Nanobody mutations against an archaeal PhoU domain-containing protein

Target, a PhoU domain-containing protein from Archaea: MAEDGDHRGVDAPGCPPGRRLRESGLRSPRECLGYRLITKSMERMADHAVNIARNSLALTLTSMDEEVLGELRMLSEAALDVFESSVESLFDDDYSAADGALQRAEELRGLEAGAIQKIIKYSPQGDVAALRLIIESIMRTAEYGADIAEIVMNMTIGGEIREE

Starting nanobody, numbered sequentially along the chain: QVQLVESGGGLVQAGGSLRLSCAASGFVSNYYSMRWYRQAPGKEREWVAAILSATKRTYYADSVKGRFTISRDNAKNTVYLQMNSLKPEDTAVYYCNVLDQDDSGDVEDYWGQGTQVTVSA

Predicted starting complex, target first:
């Protein structure tokens, strides 16, 4: 979803101003909008990193069941992989890498229900709410990566066209 | 129902290698992760590694990174754990695990019976 424009004096919505008539960094209004959306996604990911830290402080951290720790580690690494792959696909203008990141995001989404059940089964009752919020933030990280990958696919002219 | 059968355990000297197998069948979910756990005598069960069913991405506990490799053969629906540079501390019963949905949509843990790995000094 496109953000409301918040440009001042730019030629296209969401573009930084082209002060010196040198527009070599951006090639079209669609690319400018894409970079604005990516910036918003990175801000929201940083907010979720803060939420993860805050909810982690609510845990009784003297020991975590290995069933839960393994699940959280797997989900966290998978979500970061989606996000990092998506950002790399942006730098490389790589449609196939972006498509791969989207497929990994879809798979990760399918694992969420199982992760929640493992938390409920193996965690102290007092930790479940915080752990569910941590999982939610992890999954949102992958969602923002997927948003970036979709933008990359839309920007690569030779790639698959998404009909909207 | 999910059925998991481990094999490949045995006795090996420190520094040696073993390859464990987990044959799996009966999955309902389109996406799942296959996991290895281990339990040494008198200790709590410990997560070792995981592999995702579709993309085959892999994840490892710090204690085994660089020594163990998890892999999957989709055609045989079998997950492997290649264990190299084995240490006496790796001695444990190794279990294969998966979470999958039953017909009612409830998620269940499924475990194999385990395979013994013994690493002698």
């Amino acid at each position: 979803m496109a953000e409301d424009g918040d440009h001042r004096g730019v030629d296209a919505p969401g573009c930084p101003p082209g002060r010196r008539l040198r527009e070599s960094g951006l090639r079209s209004p669609r690319e400018c909008l894409g970079y604005r959306l990516i910036t918003k996604s990175m801000e929201r990911m940083a907010d979720h990193a803060v939420n993860i830290a805050r909810n982690s402080l609510a845990l009784t951290l003297t020991s975590m069941d290995e069933e839960v720790l393994g699940e959280l580690r797997m989900l966290s690494e998978a979500a970061l992989d989606v996000f990092e792959s998506s950002v790399e696909s942006l730098f490389d203008d790589d449609y196939s890498a972006a498509d791969g990141a989207l497929q990994r995001a879809e798979e990760l989404r399918g694992l969420e229900a199982g992760a929640i059940q493992k938390i409920i089964k193996y965690s102290p009752q007092g930790d479940v709410a915080a752990l569910r919020l941590i999982i939610e933030s992890i999954m949102r990280t992958a969602e923002y990566g997927a948003d970036i990958a979709e933008i990359v696919m839309n920007m690569t002219i030779g790639g698959e066209i998404r009909e909207e | 129902q999910v059925q998991l059968v481990e094999s490949g355990g045995g006795l090996v000297q420190a520094g040696g290698s073993l390859r464990l197998s987990c044959a799996a069948s009966g999955f309902v979910s389109n996406y799942y992760s296959m996991r290895w756990y281990r339990q040494a005598p008198g200790k709590e069960r410990e997560w070792v590694a995981a592999i995702l069913s579709a993309t085959k991405r892999t994840y490892y506990a710090d204690s085994v990174k660089g020594r163990f490799t998890i892999s999957r053969d989709n055609a045989k629906n079998t997950v492997y754990l290649q264990m190299n540079s084995l240490k006496p501390e790796d001695t444990a019963v190794y279990y294969c695990n998966v979470l999958d949905q039953d017909d009612s949509g409830d998620v269940e843990d499924y475990w194999g019976q385990g395979t013994q790995v013994t690493v002698s000094a």

Nothing here comes from a binding experiment; all structures and effects are predicted.

Design 1. With the starting nanobody as the reference, what does the CDR3 mutation D109E do?

Result: It is predicted to improve binding. Like the aspartate, the glutamate forms salt bridges with target K118 and K121 and a hydrogen bond with target Y122. It also rests against Y122, which gains a hydrogen bond from binder W111. The extra methylene probably lets the same charge reach these partners more comfortably. This design becomes the reference.

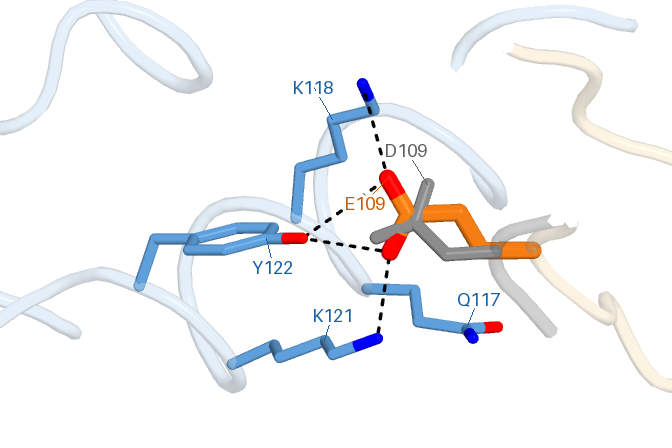
D109E near target Q117, K118, K121 and Y122, with the old side chain gray, the new one orange and target residues blue. Throughout, dashed lines are the polar contacts of just the one model drawn; the text counts only contacts that most of the models share.

Design 2. How does Y59K in CDR2 compare with the reference?

Result: The mutation is predicted to impair binding severely. Binder Y59 lies against target M74, E77 and A78, whereas the lysine variant cannot be placed reliably on the target. A positive charge might seem suited to E77, but the broad ring probably covers this partly nonpolar patch in a way that a thin, flexible chain cannot. Y59 stays.

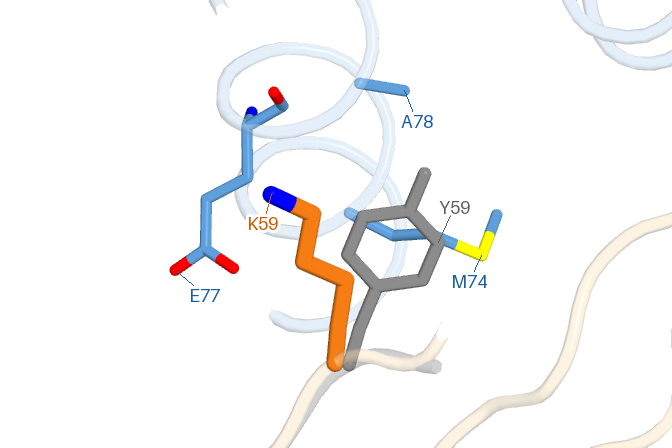
Y59K laid onto the earlier design's pose, beside target M74, E77 and A78.

Design 3. What happens with R35I/T55D/V107F, which alters each of the CDRs?

Result: Together these are predicted to impair binding greatly. In the reference, binder R35 forms a salt bridge with target E71, binder T55 hydrogen-bonds to target E107, and binder V107 touches target A113, G114 and Q117. The variant has no dependable pose. Losing the salt bridge, setting an acid beside an acid and crowding a helix with a ring are all plausible causes, but they cannot be separated. None of the mutations is kept.

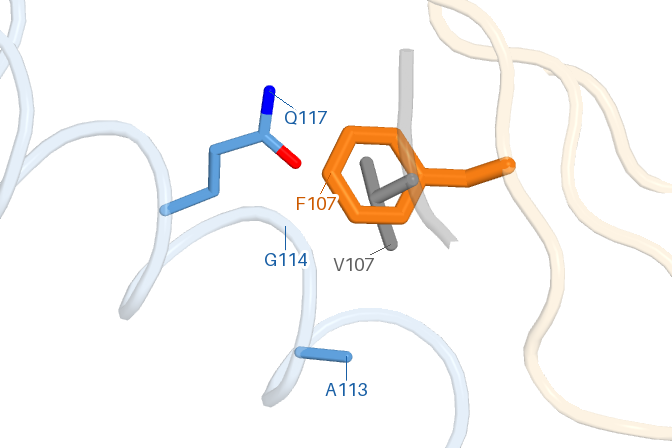
V107F laid onto the earlier design's pose, beside target A113, G114 and Q117.

Design 4. What is the effect of E108I/E109P in CDR3?

Result: The pair is predicted to impair binding sharply. Binder E108 only grazes target Q117, but binder E109 engages target K118, K121 and Y122. Proline cannot form salt bridges and also restricts the backbone, so it is the likelier culprit. That remains an inference, since both residues change and the variant's placement is uncertain. The reference stands.

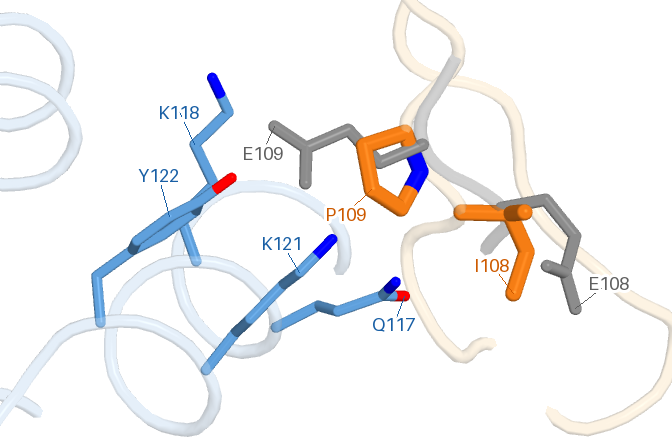
E108I/E109P laid onto the earlier design's pose, near target Q117, K118, K121 and Y122.

Design 5. How does R35K, which exchanges one basic residue for another at the end of CDR1, fare?

Result: It is predicted to impair binding. The lysine retains the salt bridge with target E71 and no longer sits close to the like charge of target K118. Both it and binder S33 now touch target M74. These contacts do not explain the decline, although arginine's flat guanidinium group may fit against E71 better than an amine does. R35 is retained.

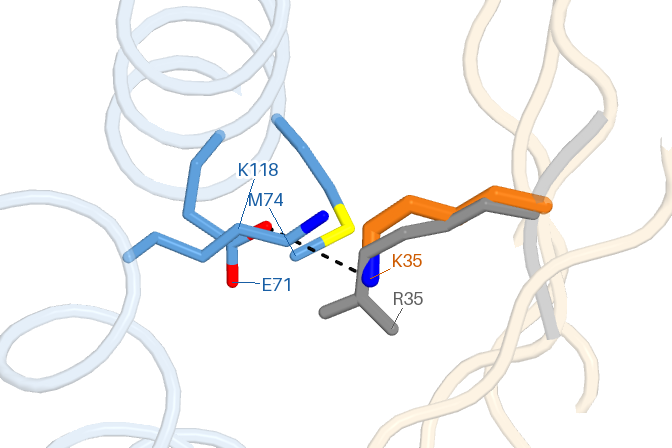
R35K among target E71, M74 and K118.

Design 6. What follows from T55K/L99Y, in CDR2 and CDR3?

Result: A large impairment of binding is predicted. In the reference, binder T55 sits against target R104 and E107, and binder L99 against target G114 and K118. No trustworthy pose emerges for the variant. Lysine could be repelled by R104, and tyrosine may be too large for the shallow surface over G114, but neither effect is isolated. Both mutations are dropped.

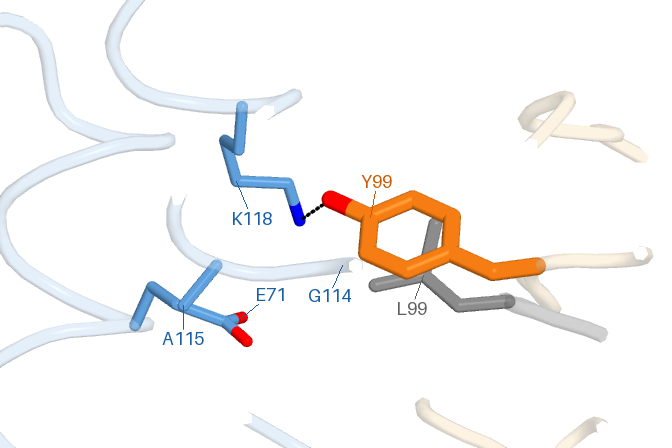
L99Y near target E71, G114, A115 and K118.

Design 7. What does T55N do in CDR2?

Result: This mutation is predicted to impair binding. Binder T55 hydrogen-bonds to target E107 through both its side chain and its backbone, while asparagine makes no lasting contact. The backbone bonds from binder S53 and A54 to E107 also disappear, as does the bond from binder W111 to target Y122. Threonine appears to help hold the whole turn around the glutamate, which polarity alone does not achieve. T55 stays.

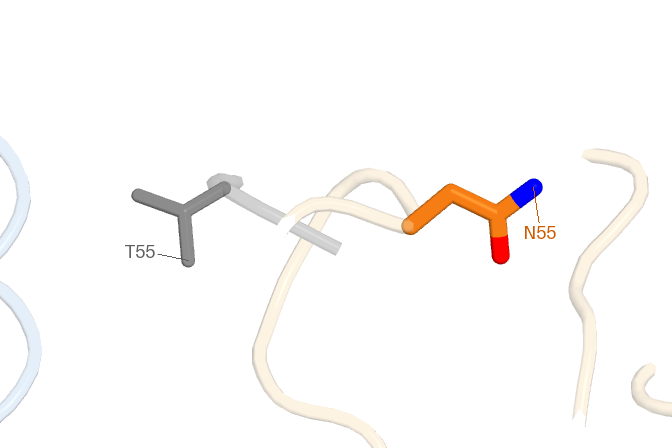
T55N with the old binder laid onto the new pose and no target residue close enough to be drawn.

Design 8. How does L52G/V107N, in CDR2 and CDR3, compare?

Result: The combination is predicted to impair binding heavily. Binder L52 covers target E107 and L111, and binder V107 lies along target A113, G114 and Q117. Glycine removes the first side chain and asparagine makes the second polar. The variant's position on the target is unresolved, so lost nonpolar contact is only a likely explanation. The reference is unchanged.

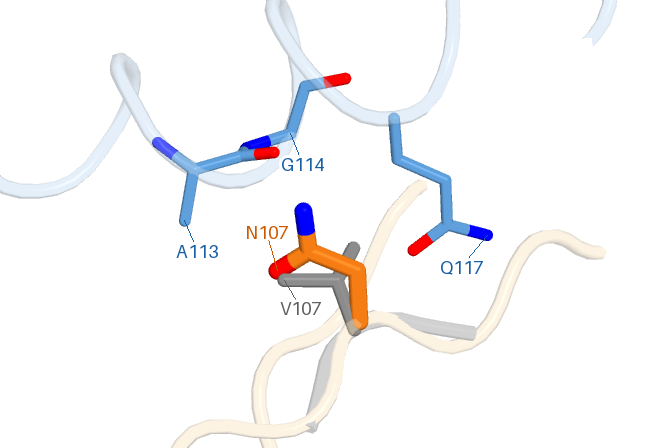
V107N laid onto the earlier design's pose, beside target A113, G114 and Q117.

Design 9. What is the effect of T55R in CDR2?

Result: Arginine here is predicted to impair binding by a wide margin. It touches and hydrogen-bonds to target Q103, but gives up threonine's bonds to target E107 and brings a positive charge close to target R104. Binder L52 also loses contact with E107, and binder W47 with target R73. The new bond seems a poor exchange for the compact threonine's fit, and the mutation is discarded.

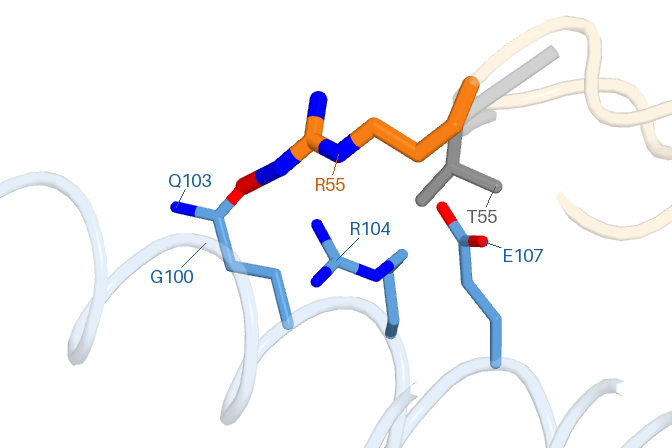
T55R near target G100, Q103, R104 and E107.

Design 10. What happens when CDR2 carries A50L/R57Y?

Result: These mutations are predicted to impair binding substantially. Leucine makes fuller contact with target M74 than alanine does. Tyrosine only brushes target D81, where binder R57 forms a salt bridge. Meanwhile binder L52, T55 and Y59 lose their packing against target L111, E107 and M74, respectively. The added bulk may displace these neighbors, though either mutation could be responsible. Neither is carried forward.

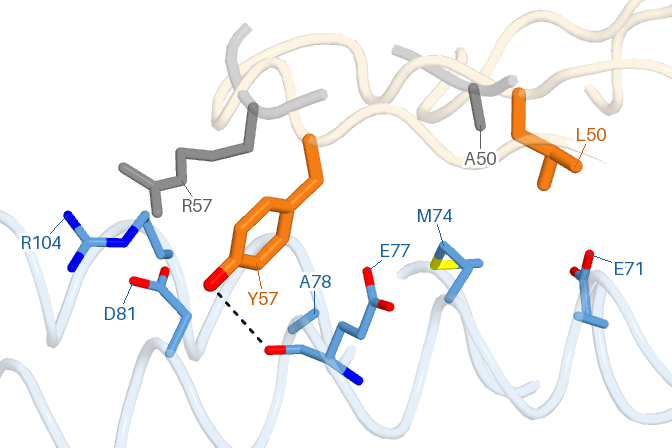
A50L/R57Y near target E71, M74, E77, A78, D81 and R104.

Design 11. How does T55Q in CDR2 fare?

Result: Glutamine is predicted to impair binding. It makes only glancing contact with target Q103 and E107, without threonine's hydrogen bonds to E107. Asparagine, arginine and glutamine all lose those bonds, which suggests that this binder position needs a short side chain with a well-placed hydroxyl. T55 remains in the reference.

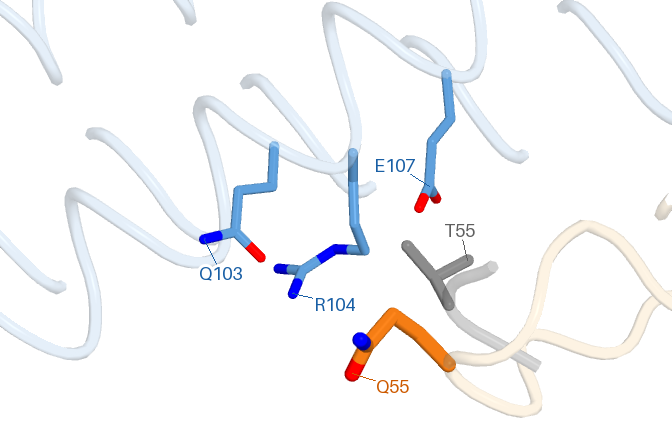
T55Q beside target Q103, R104 and E107.

Design 12. What does Y31L/Y32V/V107A do in CDR1 and CDR3?

Result: The set is predicted to improve binding. Binder V32 reaches target G110 and L111, whereas Y32 has no persistent contact. Binder L31 gives up only a faint contact with target E107. Binder A107 still touches target A113 but lacks valine's backbone hydrogen bond to target Q117.

Elsewhere, binder R35 now meets target M74, binder Y37 hydrogen-bonds to target E71, and binder E44 bonds to the backbone of target E66. Some contacts vanish, including a salt bridge between binder D62 and target R73. Smaller side chains may let the nanobody settle differently against the helices, but no single mutation can take the credit. This design is the new reference.

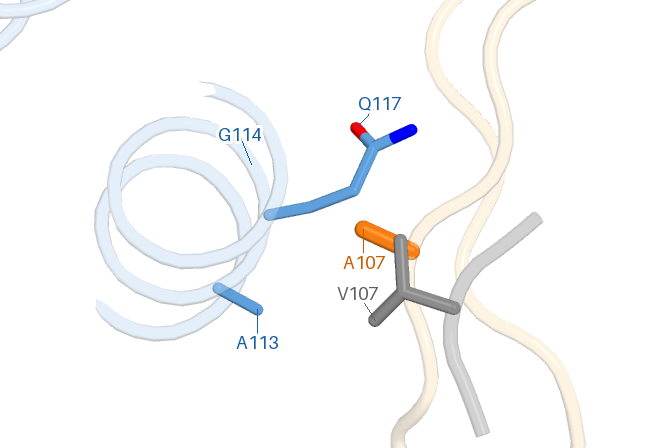
V107A beside target A113, G114 and Q117.

Design 13. What is the effect of D106Y in CDR3?

Result: Predicted binding is essentially unchanged. Binder D106 has no stable contact with the target, while tyrosine leans against target Q117. This added contact, probably at the rim of the interface, brings no clear benefit, and the reference keeps D106.

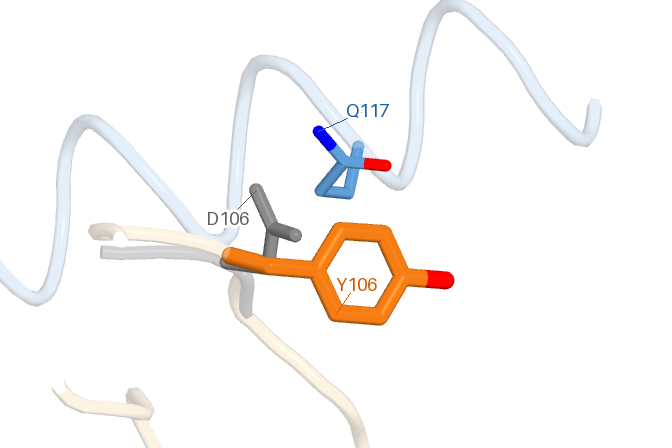
D106Y beside target Q117.

Design 14. How does L52V/S53N/Y59W in CDR2 compare with the reference?

Result: It is predicted to impair binding severely. Valine preserves leucine's contacts with target E107 and L111, but binder N53 loses the backbone hydrogen bond that S53 makes to E107. Binder W59 meets target M74 and hydrogen-bonds to target E77, giving up tyrosine's contact with target A78 and its bond to target D81.

Binder R35, Y37 and E44 also lose the contacts gained in design 12, although binder E109 picks up a salt bridge with target K121. The interface seems to shift as a whole, and the cause cannot be assigned to one mutation. All are set aside.

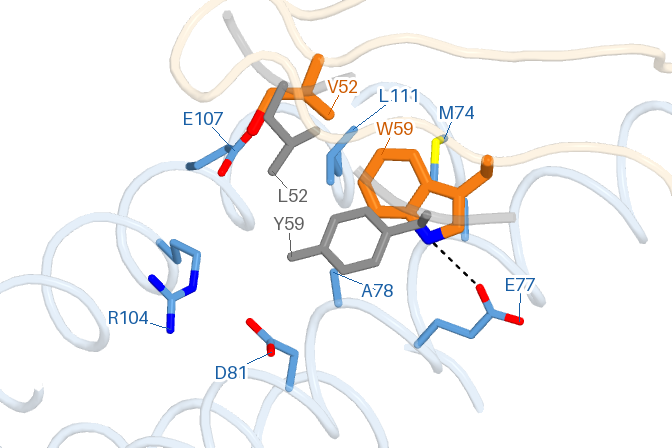
L52V/Y59W near target M74, E77, A78, D81, R104, E107 and L111.

Design 15. What happens with L52K in CDR2?

Result: Lysine is predicted to impair binding greatly. Binder L52 lies against target E107 and L111, and with lysine no convincing complex is modelled. Despite the nearby acid, this position probably needs a nonpolar side chain of leucine's size and shape, a reading consistent with the glycine and valine combinations. L52 stays.

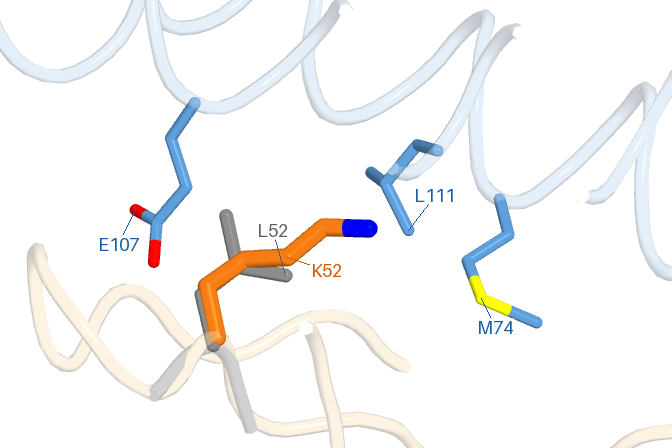
L52K laid onto the earlier design's pose, near target M74, E107 and L111.

Design 16. What does A54K/R57A do in CDR2?

Result: The pair is predicted to improve binding. Binder K54 keeps the backbone hydrogen bond to target E107 and adds packing against it, without a salt bridge. Binder A57 still touches target R104, losing both arginine's salt bridge with target D81 and its like-charge encounter with R104.

Relief of that repulsion, the added packing or both may account for the gain. The D81 salt bridge appears dispensable, so bulk may have been the greater problem in design 10. This design becomes the reference.

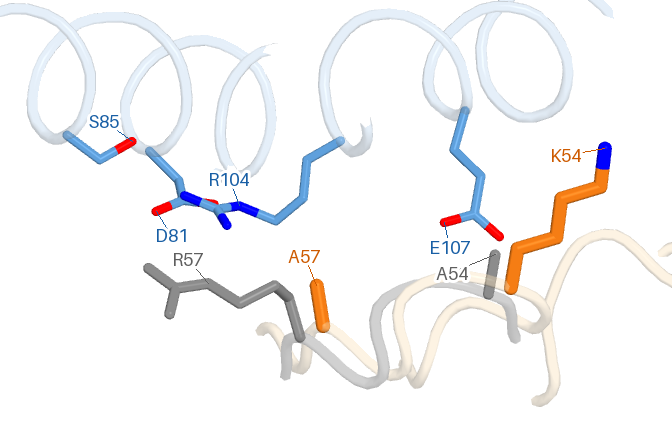
A54K/R57A near target D81, S85, R104 and E107.

Design 17. How does R35M/S53H/K54Y, in CDR1 and CDR2, fare?

Result: A steep impairment of binding is predicted. Methionine cannot replace the salt bridge from binder R35 to target E71. The other mutations put rings into the turn where the backbone of binder S53 and K54 bonds to target E107. Either disturbance could matter, and the variant's pose is too uncertain to tell. The reference stands.

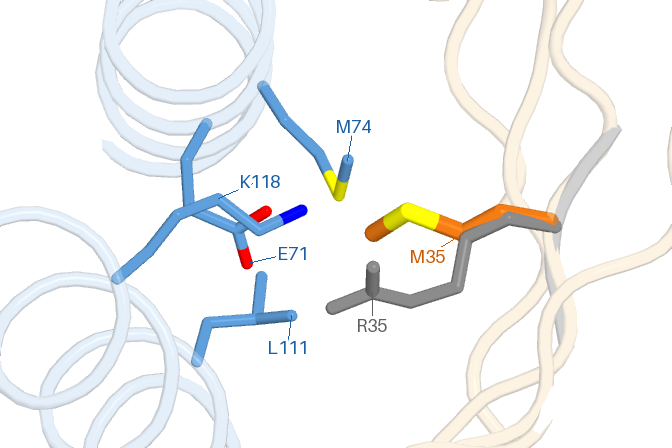
R35M laid onto the earlier design's pose, near target E71, M74, L111 and K118.

The best design overall is design 16, which carries Y31L/Y32V/A54K/R57A/V107A/D109E. It is predicted to bind far better than the starting nanobody, and its interface is modelled with confidence.

Final nanobody: QVQLVESGGGLVQAGGSLRLSCAASGFVSNLVSMRWYRQAPGKEREWVAAILSKTKATYYADSVKGRFTISRDNAKNTVYLQMNSLKPEDTAVYYCNVLDQDDSGDAEEYWGQGTQVTVSA

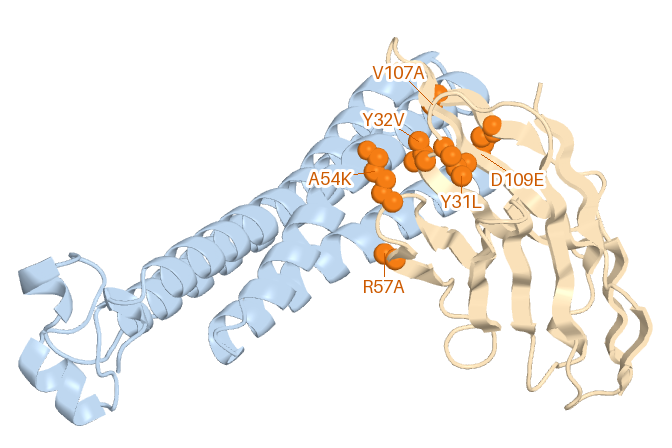
The whole final complex, with the target pale blue, the binder pale orange and side chains that differ from the start as orange spheres.

Against this largely helical site, the predictions favor a CDR2 turn that cradles target E107 with the backbone of binder residues 53 to 55 and the side chain of T55. They favor binder L52 over target L111, and binder Y59 across target E77 and A78 with a hydrogen bond to D81. The favored charge pairs are binder R35 with target E71 and binder E109 with target K118. The framework supports these in every-day ways: binder Y37 bonds to target E71 and K118, binder R45 pairs with target E67, and binder W47 covers target G70, R73 and M74.

The predictions also favor small side chains at binder positions 32, 57 and 107, along with L31 and K54, though these gains appear only in combination. They argue against lysine at binder 35, 52 or 59 and against longer side chains at 55. Added bulk at binder 50, 57, 99 or 107 and proline at 109 call for caution, as each occurs only in combinations predicted to impair binding.